Q: The target is a STAS/SEC14 domain-containing protein from Alphaproteobacteria: MPVTWTISHPTRLVVALAKGEVGLKDIEAYLDAVMVAEALPYRKLFDTTAASIALSDTEMMTLGARIRAYIALGPIGPLAIAATSDESYWQARMFAVLAEADRPVKIFRKLSTARDWLEGQPPGGTAHLQPPASNDT

The starting binder is a nanobody: QVQLVESGGGLVQAGGSLRLSCAASGFTFSDYIVAWFRRAPGKEREFVAAIVDHEGRTFYTDSVKGRFTISRDHAKNTVSLQMNSLRPEDTAVYYCATASYSDTADYWGQGTRVTVSA

Co-folded model of the target and the binder:
Amino acid sequence: MPVTWTISHPTRLVVALAKGEVGLKDIEAYLDAVMVAEALPYRKLFDTTAASIALSDTEMMTLGARIRAYIALGPIGPLAIAATSDESYWQARMFAVLAEADRPVKIFRKLSTARDWLEGQPPGGTAHLQPPASNDT
Amino acid sequence: QVQLVESGGGLVQAGGSLRLSCAASGFTFSDYIVAWFRRAPGKEREFVAAIVDHEGRTFYTDSVKGRFTISRDHAKNTVSLQMNSLRPEDTAVYYCATASYSDTADYWGQGTRVTVSA
Repeated sequence: MPVTWTISHPTRLVVALAKGEVGLKDIEAYLDAVMVAEALPYRKLFDTTAASIALSDTEMMTLGARIRAYIALGPIGPLAIAATSDESYWQARMFAVLAEADRPVKIFRKLSTARDWLEGQPPGGTAHLQPPASNDT
Repeated sequence: QVQLVESGGGLVQAGGSLRLSCAASGFTFSDYIVAWFRRAPGKEREFVAAIVDHEGRTFYTDSVKGRFTISRDHAKNTVSLQMNSLRPEDTAVYYCATASYSDTADYWGQGTRVTVSA
């Protein structure tokens, strides 16, 4: 399987590792596992540093729509994506835009910084509260 | 200083058209993903449309395909959303957002309101 994962209920953490060429079905299998484990509100670390993700425009939109549909099931926890190459980083940024679902998402070039950021997020995937802030110039 | 400013919102009857514009200052759109999102009353913010590279690849949510067109004007450093055949369910605050190669910031506009009356 190009995507492997661990789900820790005691720490409310999902760690997914992508290796080699990754397609839509591989990501959908991972998402199915998160759903079955009731881990949508968990913190999620998605490590793509050893992967090549090859999704068409239609497949990216399908994946985004699927993630948006999860909102109806309950809170969705924060997501950190580690993506080292310029191409994979840009693809992850595109995914974050297309799959916006009102939860913290951040893309990092290093796995260590992705993990550090994720550890600073609220446990249990409580939705990020955006305070009203305006800084007009 | 980096800013995104949306304009072009307003009140329009169903079946009508509006053109939203997003202007950037402090940086150039050319290598950025630029996207429109909307938040309808009582709903989560949702993706509407994106233009993702210099050659103008575009993405649209299904409910707006064929009715909305996103375009980029490199000379004016703007991105536009042409909205045709508007429906009451298109009523929302529309936000422009950008994603860059920089890992330091995502930039969002303050939003422009679109109201579509029956």

Where do they meet?

A: On a largely helical site. The structures and changes in binding described here are predictions, not measurements. Numbering runs sequentially along each chain, with no antibody scheme.

Binder I33, V52, F59 and Y101, from the CDR loops, join framework F37 and F47 in covering a hydrophobic patch that includes target M61, W90, M94, V97 and L98. Around it, binder R45, R57 and D106 form salt bridges with target E100, D57 and R93, respectively.

Q: Call the best design so far the reference. What do A99W and T104D, both in CDR3, do to it?

A: Predicted binding is stronger. The small A99 only grazes the target, whereas W99 lies against target R93 and V97. T104 has no lasting contact, but D104 meets target K106 and forms a salt bridge with R93, which binder D106 gives up. Either fuller packing or the new charge pairing could be responsible. Both mutations enter the reference.

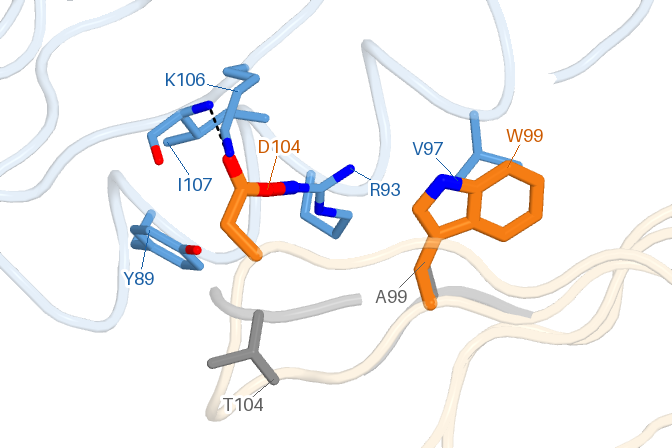
A99W and T104D near target R93, V97 and K106, with the old binder laid onto the new pose; old side chains are gray, new ones orange and target residues blue. Here and below, any dashes link polar atoms that lie close in one sampled model; the text counts only contacts that most of the models share.

Q: What about I33Y in CDR1 with D53V in CDR2?

A: They are expected to reduce affinity greatly. Binder I33 sits among target W90, R93, M94 and V97, while binder D53 has no stable partner. The variant cannot be placed reliably, so its contacts are unknown. Tyrosine may be too bulky here, but D53V could also be to blame.

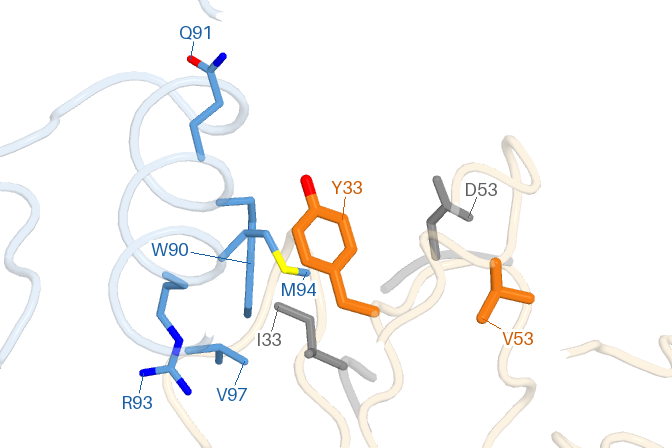
I33Y and D53V, shown with target W90, R93, M94 and V97.

Q: And R57F in CDR2 together with D104E in CDR3?

A: Predicted affinity is much lower. In the reference, binder R57 pairs with target D57, and binder D104 with target R93. Phenylalanine removes a positive charge, and glutamate moves a negative one farther out. Either might upset a salt bridge, though there is no trustworthy model of the complex to confirm it.

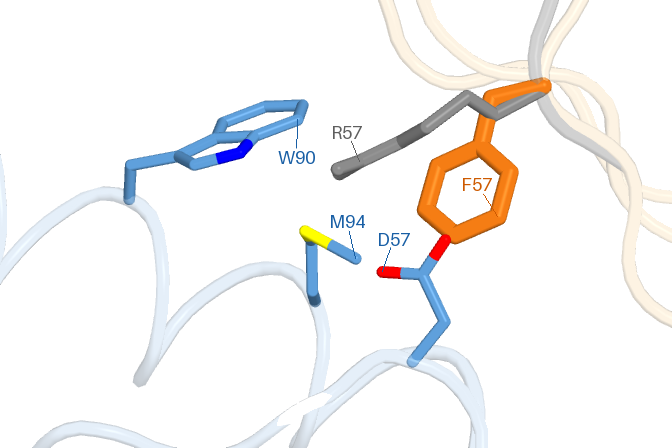
R57F near target D57, W90 and M94, with the variant laid onto the earlier design's pose.

Q: How does I33L in CDR1 fare with Y101L in CDR3?

A: The pair is computed to be favorable and becomes the reference. L33 keeps isoleucine's neighbors, target W90, R93, M94 and V97. Y101 rests on target W90, while L101 reaches Y89 as well. Elsewhere, binder E44 gains contact with target D102, binder F47 leaves target R68, and binder D104 loses its salt bridge. Leucine may fit the aromatic surface better, but neither mutation is tested alone.

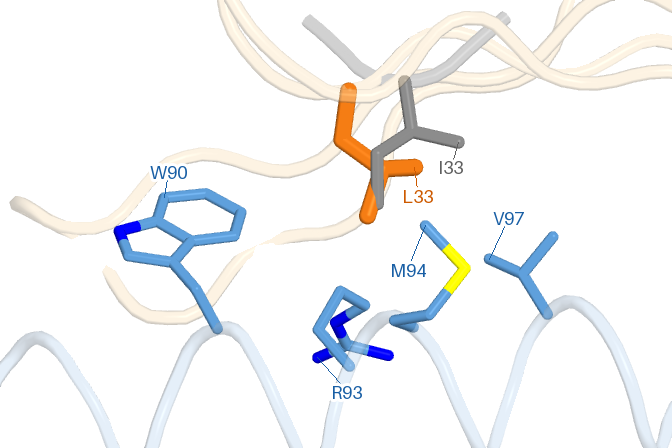
I33L among target W90, R93, M94 and V97.

Q: Suppose CDR1 takes Y32D and L33I, restoring the isoleucine.

A: Predicted binding is weaker. Binder Y32 leans on target W90, and D32 has no such contact, while I33 touches the same residues as L33. Binder D104 regains its bridge to target R93, and binder E44 parts from target D102. Lost aromatic packing is a plausible cause, although the isoleucine may contribute.

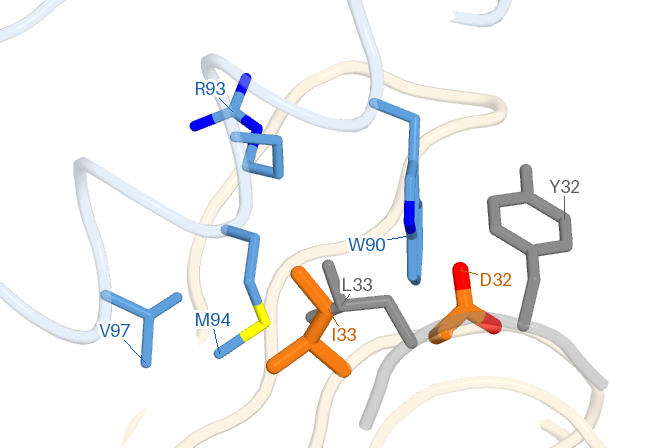
Y32D and L33I beside target W90, R93, M94 and V97.

Q: What does S100N in CDR3 do by itself?

A: It is expected to enhance affinity, and it is kept. Local contacts do not explain why: S100 just brushes target Y89, and N100 has no consistent partner. Binder R45 does gain a backbone hydrogen bond to target D102, so the effect may be indirect.

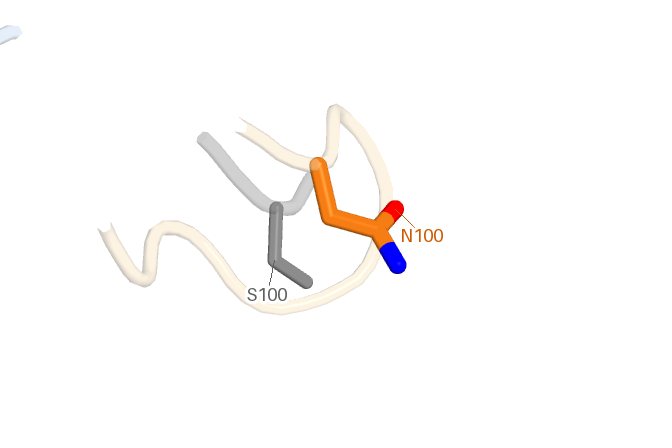
S100N, with no target residue close enough to be drawn.

Q: And A105D, farther along that loop?

A: Predicted affinity is higher, so D105 joins the reference. Alanine makes no lasting contact, whereas aspartate forms a salt bridge with target K106. Binder N100 and D103 gain backbone hydrogen bonds to target Y89 and K106, respectively, and binder D104 again pairs with target R93. Anchoring an acid on the lysine seems to settle the surrounding loop against the target.

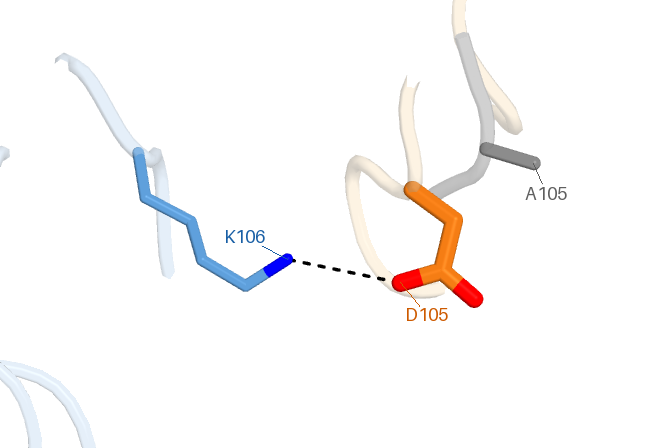
A105D next to target K106.

Q: What happens with D31E in CDR1 and D106F in CDR3?

A: That combination is computed to be unfavorable. D31 skims target W90, and E31 loses even that. Unlike D106, F106 engages target V97 and E100, but the binder shifts position. Binder F47 and W99 gain packing, while binder F37 leaves target V97, and binder R39 and E44 lose their contacts with target D102, including a salt bridge. These framework losses may outweigh the gains, though the mutations' effects cannot be separated.

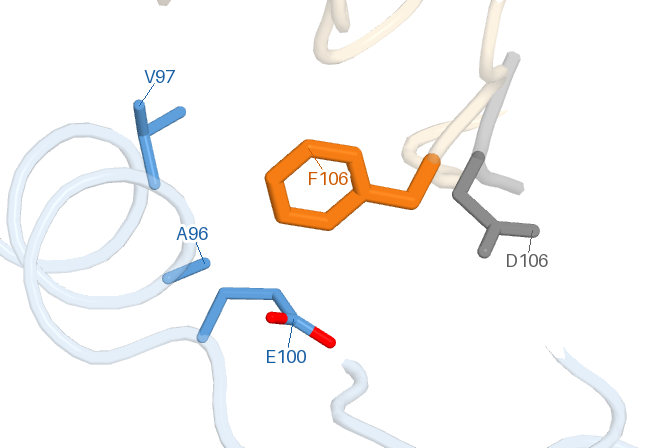
D106F near target A96, V97 and E100, with the old binder laid onto the new pose.

Q: How about D105F in CDR3?

A: It is expected to reduce affinity. Phenylalanine cannot keep the salt bridge to target K106 and finds nothing steady to rest on. Hydrogen bonds from binder N100 and D104 to target Y89 disappear, as does that from binder D103 to target K106. This supports the idea that D105 anchors the loop.

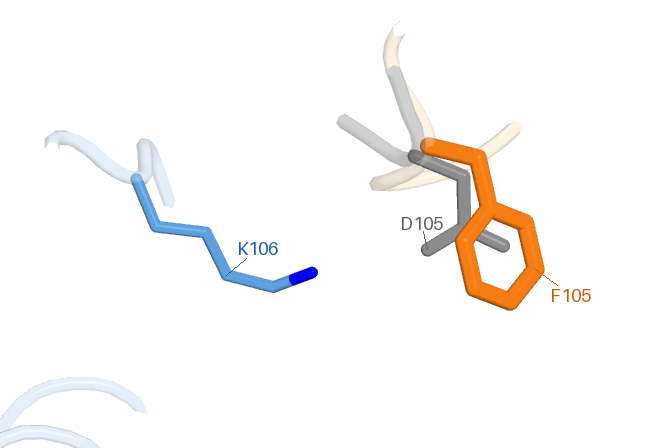
D105F next to target K106.

Q: What does D103Y do in the same loop?

A: Predicted binding is far weaker. D103 has a backbone hydrogen bond to target K106, whereas Y103 only grazes target Y89. Binder N100 loses its bond to Y89, and binder D104 loses its packing there and its backbone bond to K106. Aspartate may support a loop shape that lines up these contacts.

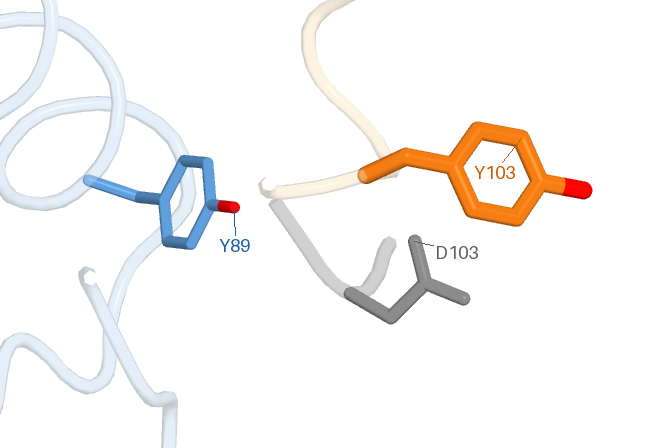
D103Y near target Y89.

Q: And D106E in CDR3, which keeps the charge?

A: It is computed to be strongly unfavorable. Neither acid touches the target consistently, so direct contacts offer no explanation. Elsewhere, binder L33 loses target V97, and binder R39 and E44 lose target D102. The longer side chain might alter how the nanobody sits.

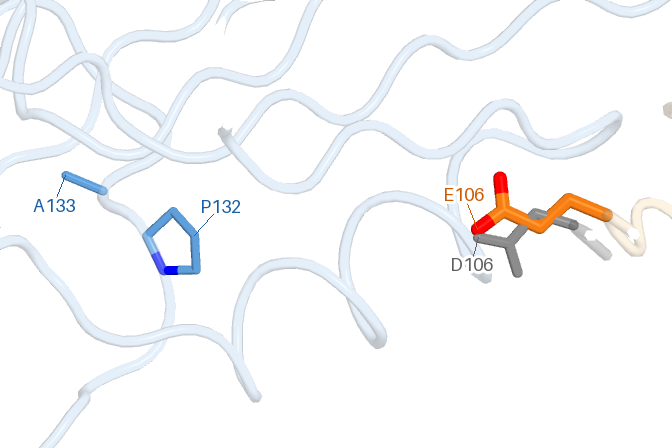
D106E with target P132 and A133.

Q: Turning to CDR2, what about F59N?

A: Predicted affinity is far lower. The F59 ring spans target D57, M61, M94 and L98, and with asparagine no dependable binding arrangement emerges. A small polar amide probably cannot cover this mostly hydrophobic surface.

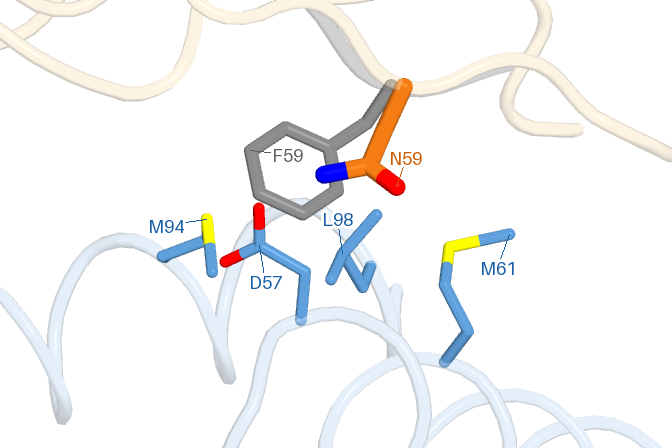
F59N among target D57, M61, M94 and L98.

Q: What is the effect of N100M in CDR3?

A: The variant's predicted binding is weaker. Methionine keeps asparagine's backbone hydrogen bond to target Y89. However, binder D103 loses its bond to target K106, and binder D104 loses its hydrogen bond and packing with Y89. The side chain at 100 appears to matter through its influence on the loop.

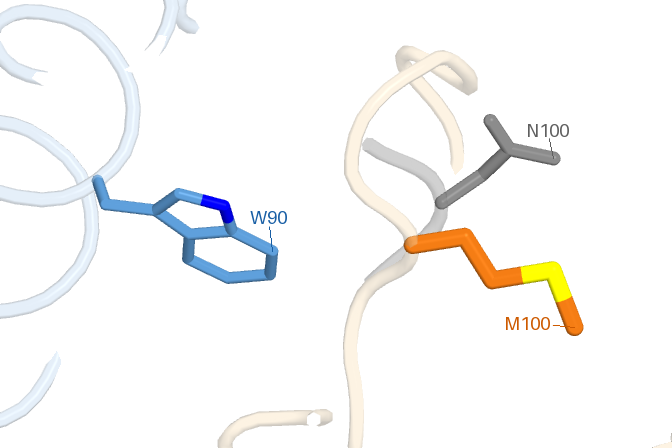
N100M near target W90.

Q: And D104G, also in CDR3?

A: This is expected to reduce affinity sharply. By now, binder D104 forms a salt bridge with target R93, lies against target Y89 and I107, and hydrogen-bonds to Y89, with further backbone-mediated bonds to target K106 and I107. Glycine retains only glancing contacts, and binder D103 loses its bond to K106. Removing the side chain likely costs both direct interactions and loop rigidity.

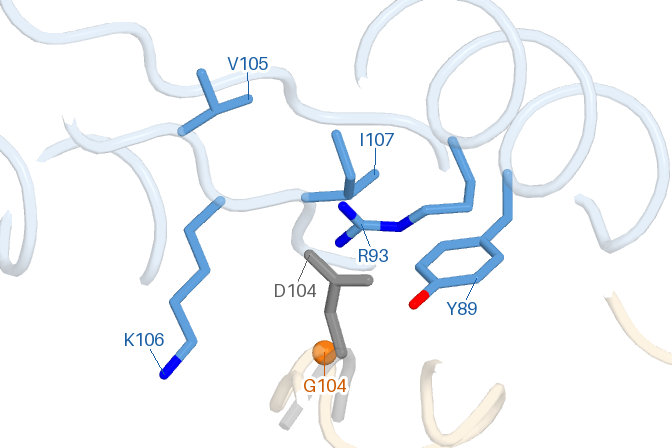
D104G beside target Y89, R93, K106 and I107.

Q: How does D106Y in that loop compare with the reference?

A: It is computed to be highly unfavorable. Binder D106 has no lasting partner on the target, and the tyrosine variant's placement is too uncertain for contacts to explain the result. Every variant with a larger residue here, whether phenylalanine, glutamate or tyrosine, has weaker predicted binding, which suggests that the short aspartate helps maintain the loop's shape or the binder's orientation.

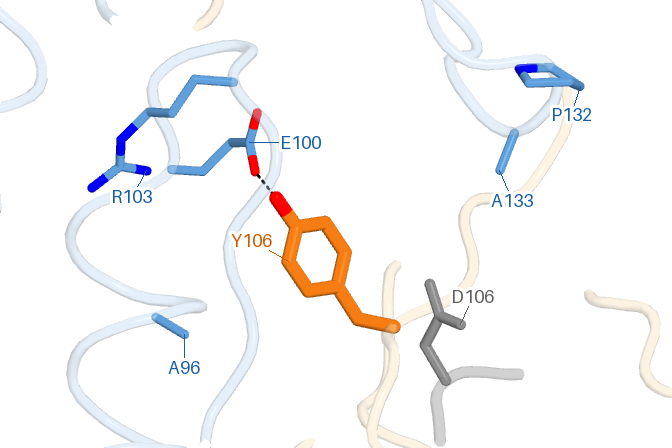
D106Y with target A96, E100, R103, P132 and A133.

Q: What if CDR3 takes L101H and D104Y together?

A: Predicted affinity is lower. H101 preserves leucine's packing with target Y89 and W90 and its backbone bond to target R109. Y104 lies along target I107, F108 and R109 but lacks aspartate's polar interactions. Binder N100 also loses its bond to target Y89, and binder D103 and D105 lose their links to target K106. The contacts point toward D104Y, without ruling out a cost from histidine.

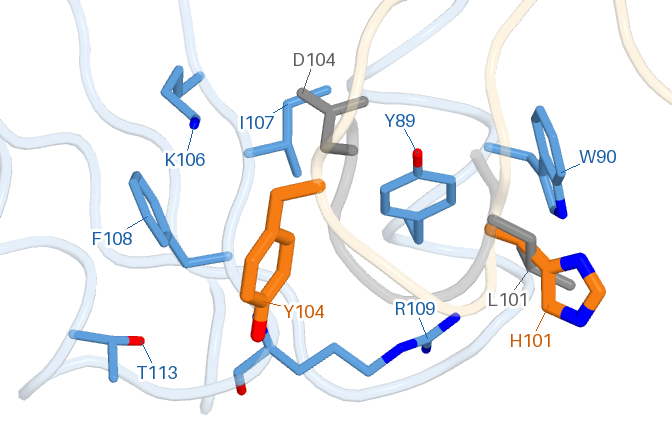
L101H and D104Y near target Y89, W90, K106, I107, F108 and R109.

Q: Which design comes out best overall?

A: The reference carrying I33L, A99W, S100N, Y101L, T104D and A105D. Its predicted binding is far stronger than the starting nanobody's, and its interface is modelled with confidence. Its sequence is: QVQLVESGGGLVQAGGSLRLSCAASGFTFSDYLVAWFRRAPGKEREFVAAIVDHEGRTFYTDSVKGRFTISRDHAKNTVSLQMNSLRPEDTAVYYCATWNLSDDDDYWGQGTRVTVSA

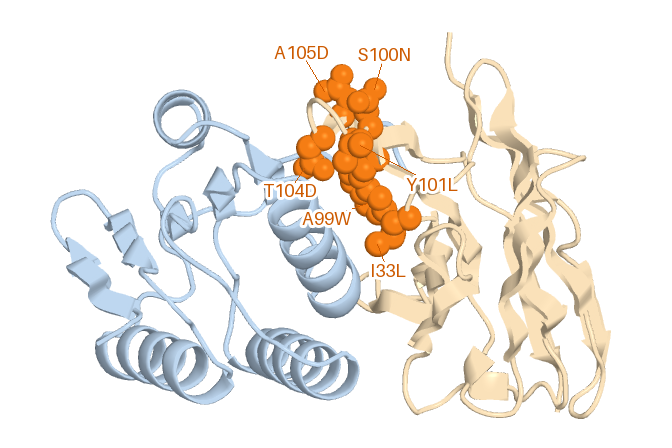
The whole final complex, with the target pale blue, the binder pale orange and the side chains that differ from the start as orange spheres.

Q: So what does this target want from a binder?

A: The predictions favor a hydrophobic center with matched charges around it. Binder Y32, L33, W99 and L101 supply aromatic and aliphatic cover for the target helix from Y89 to V97, while binder F59 spans target M61, M94 and L98, with binder F37, F47 and V52 completing the patch.

In CDR3, they favor short acids: binder D104 for target R93 and the nearby hydrogen bonds, and binder D105 for target K106. Binder N100, D103 and D106 are also preferred, perhaps because they shape the loop. At the rim, binder R39, R45 and R57 pair with target D102, E100 and D57, respectively, and binder E46 with target R68, though none of these is tested alone.

The changes to avoid, by these predictions, are a small polar residue at binder position 59, larger side chains at 100, 103 or 106, and loss of aspartate at 104 or 105. An acid at binder position 32, tyrosine at 33 and phenylalanine at 57 are also suspect, although each appears only alongside another mutation.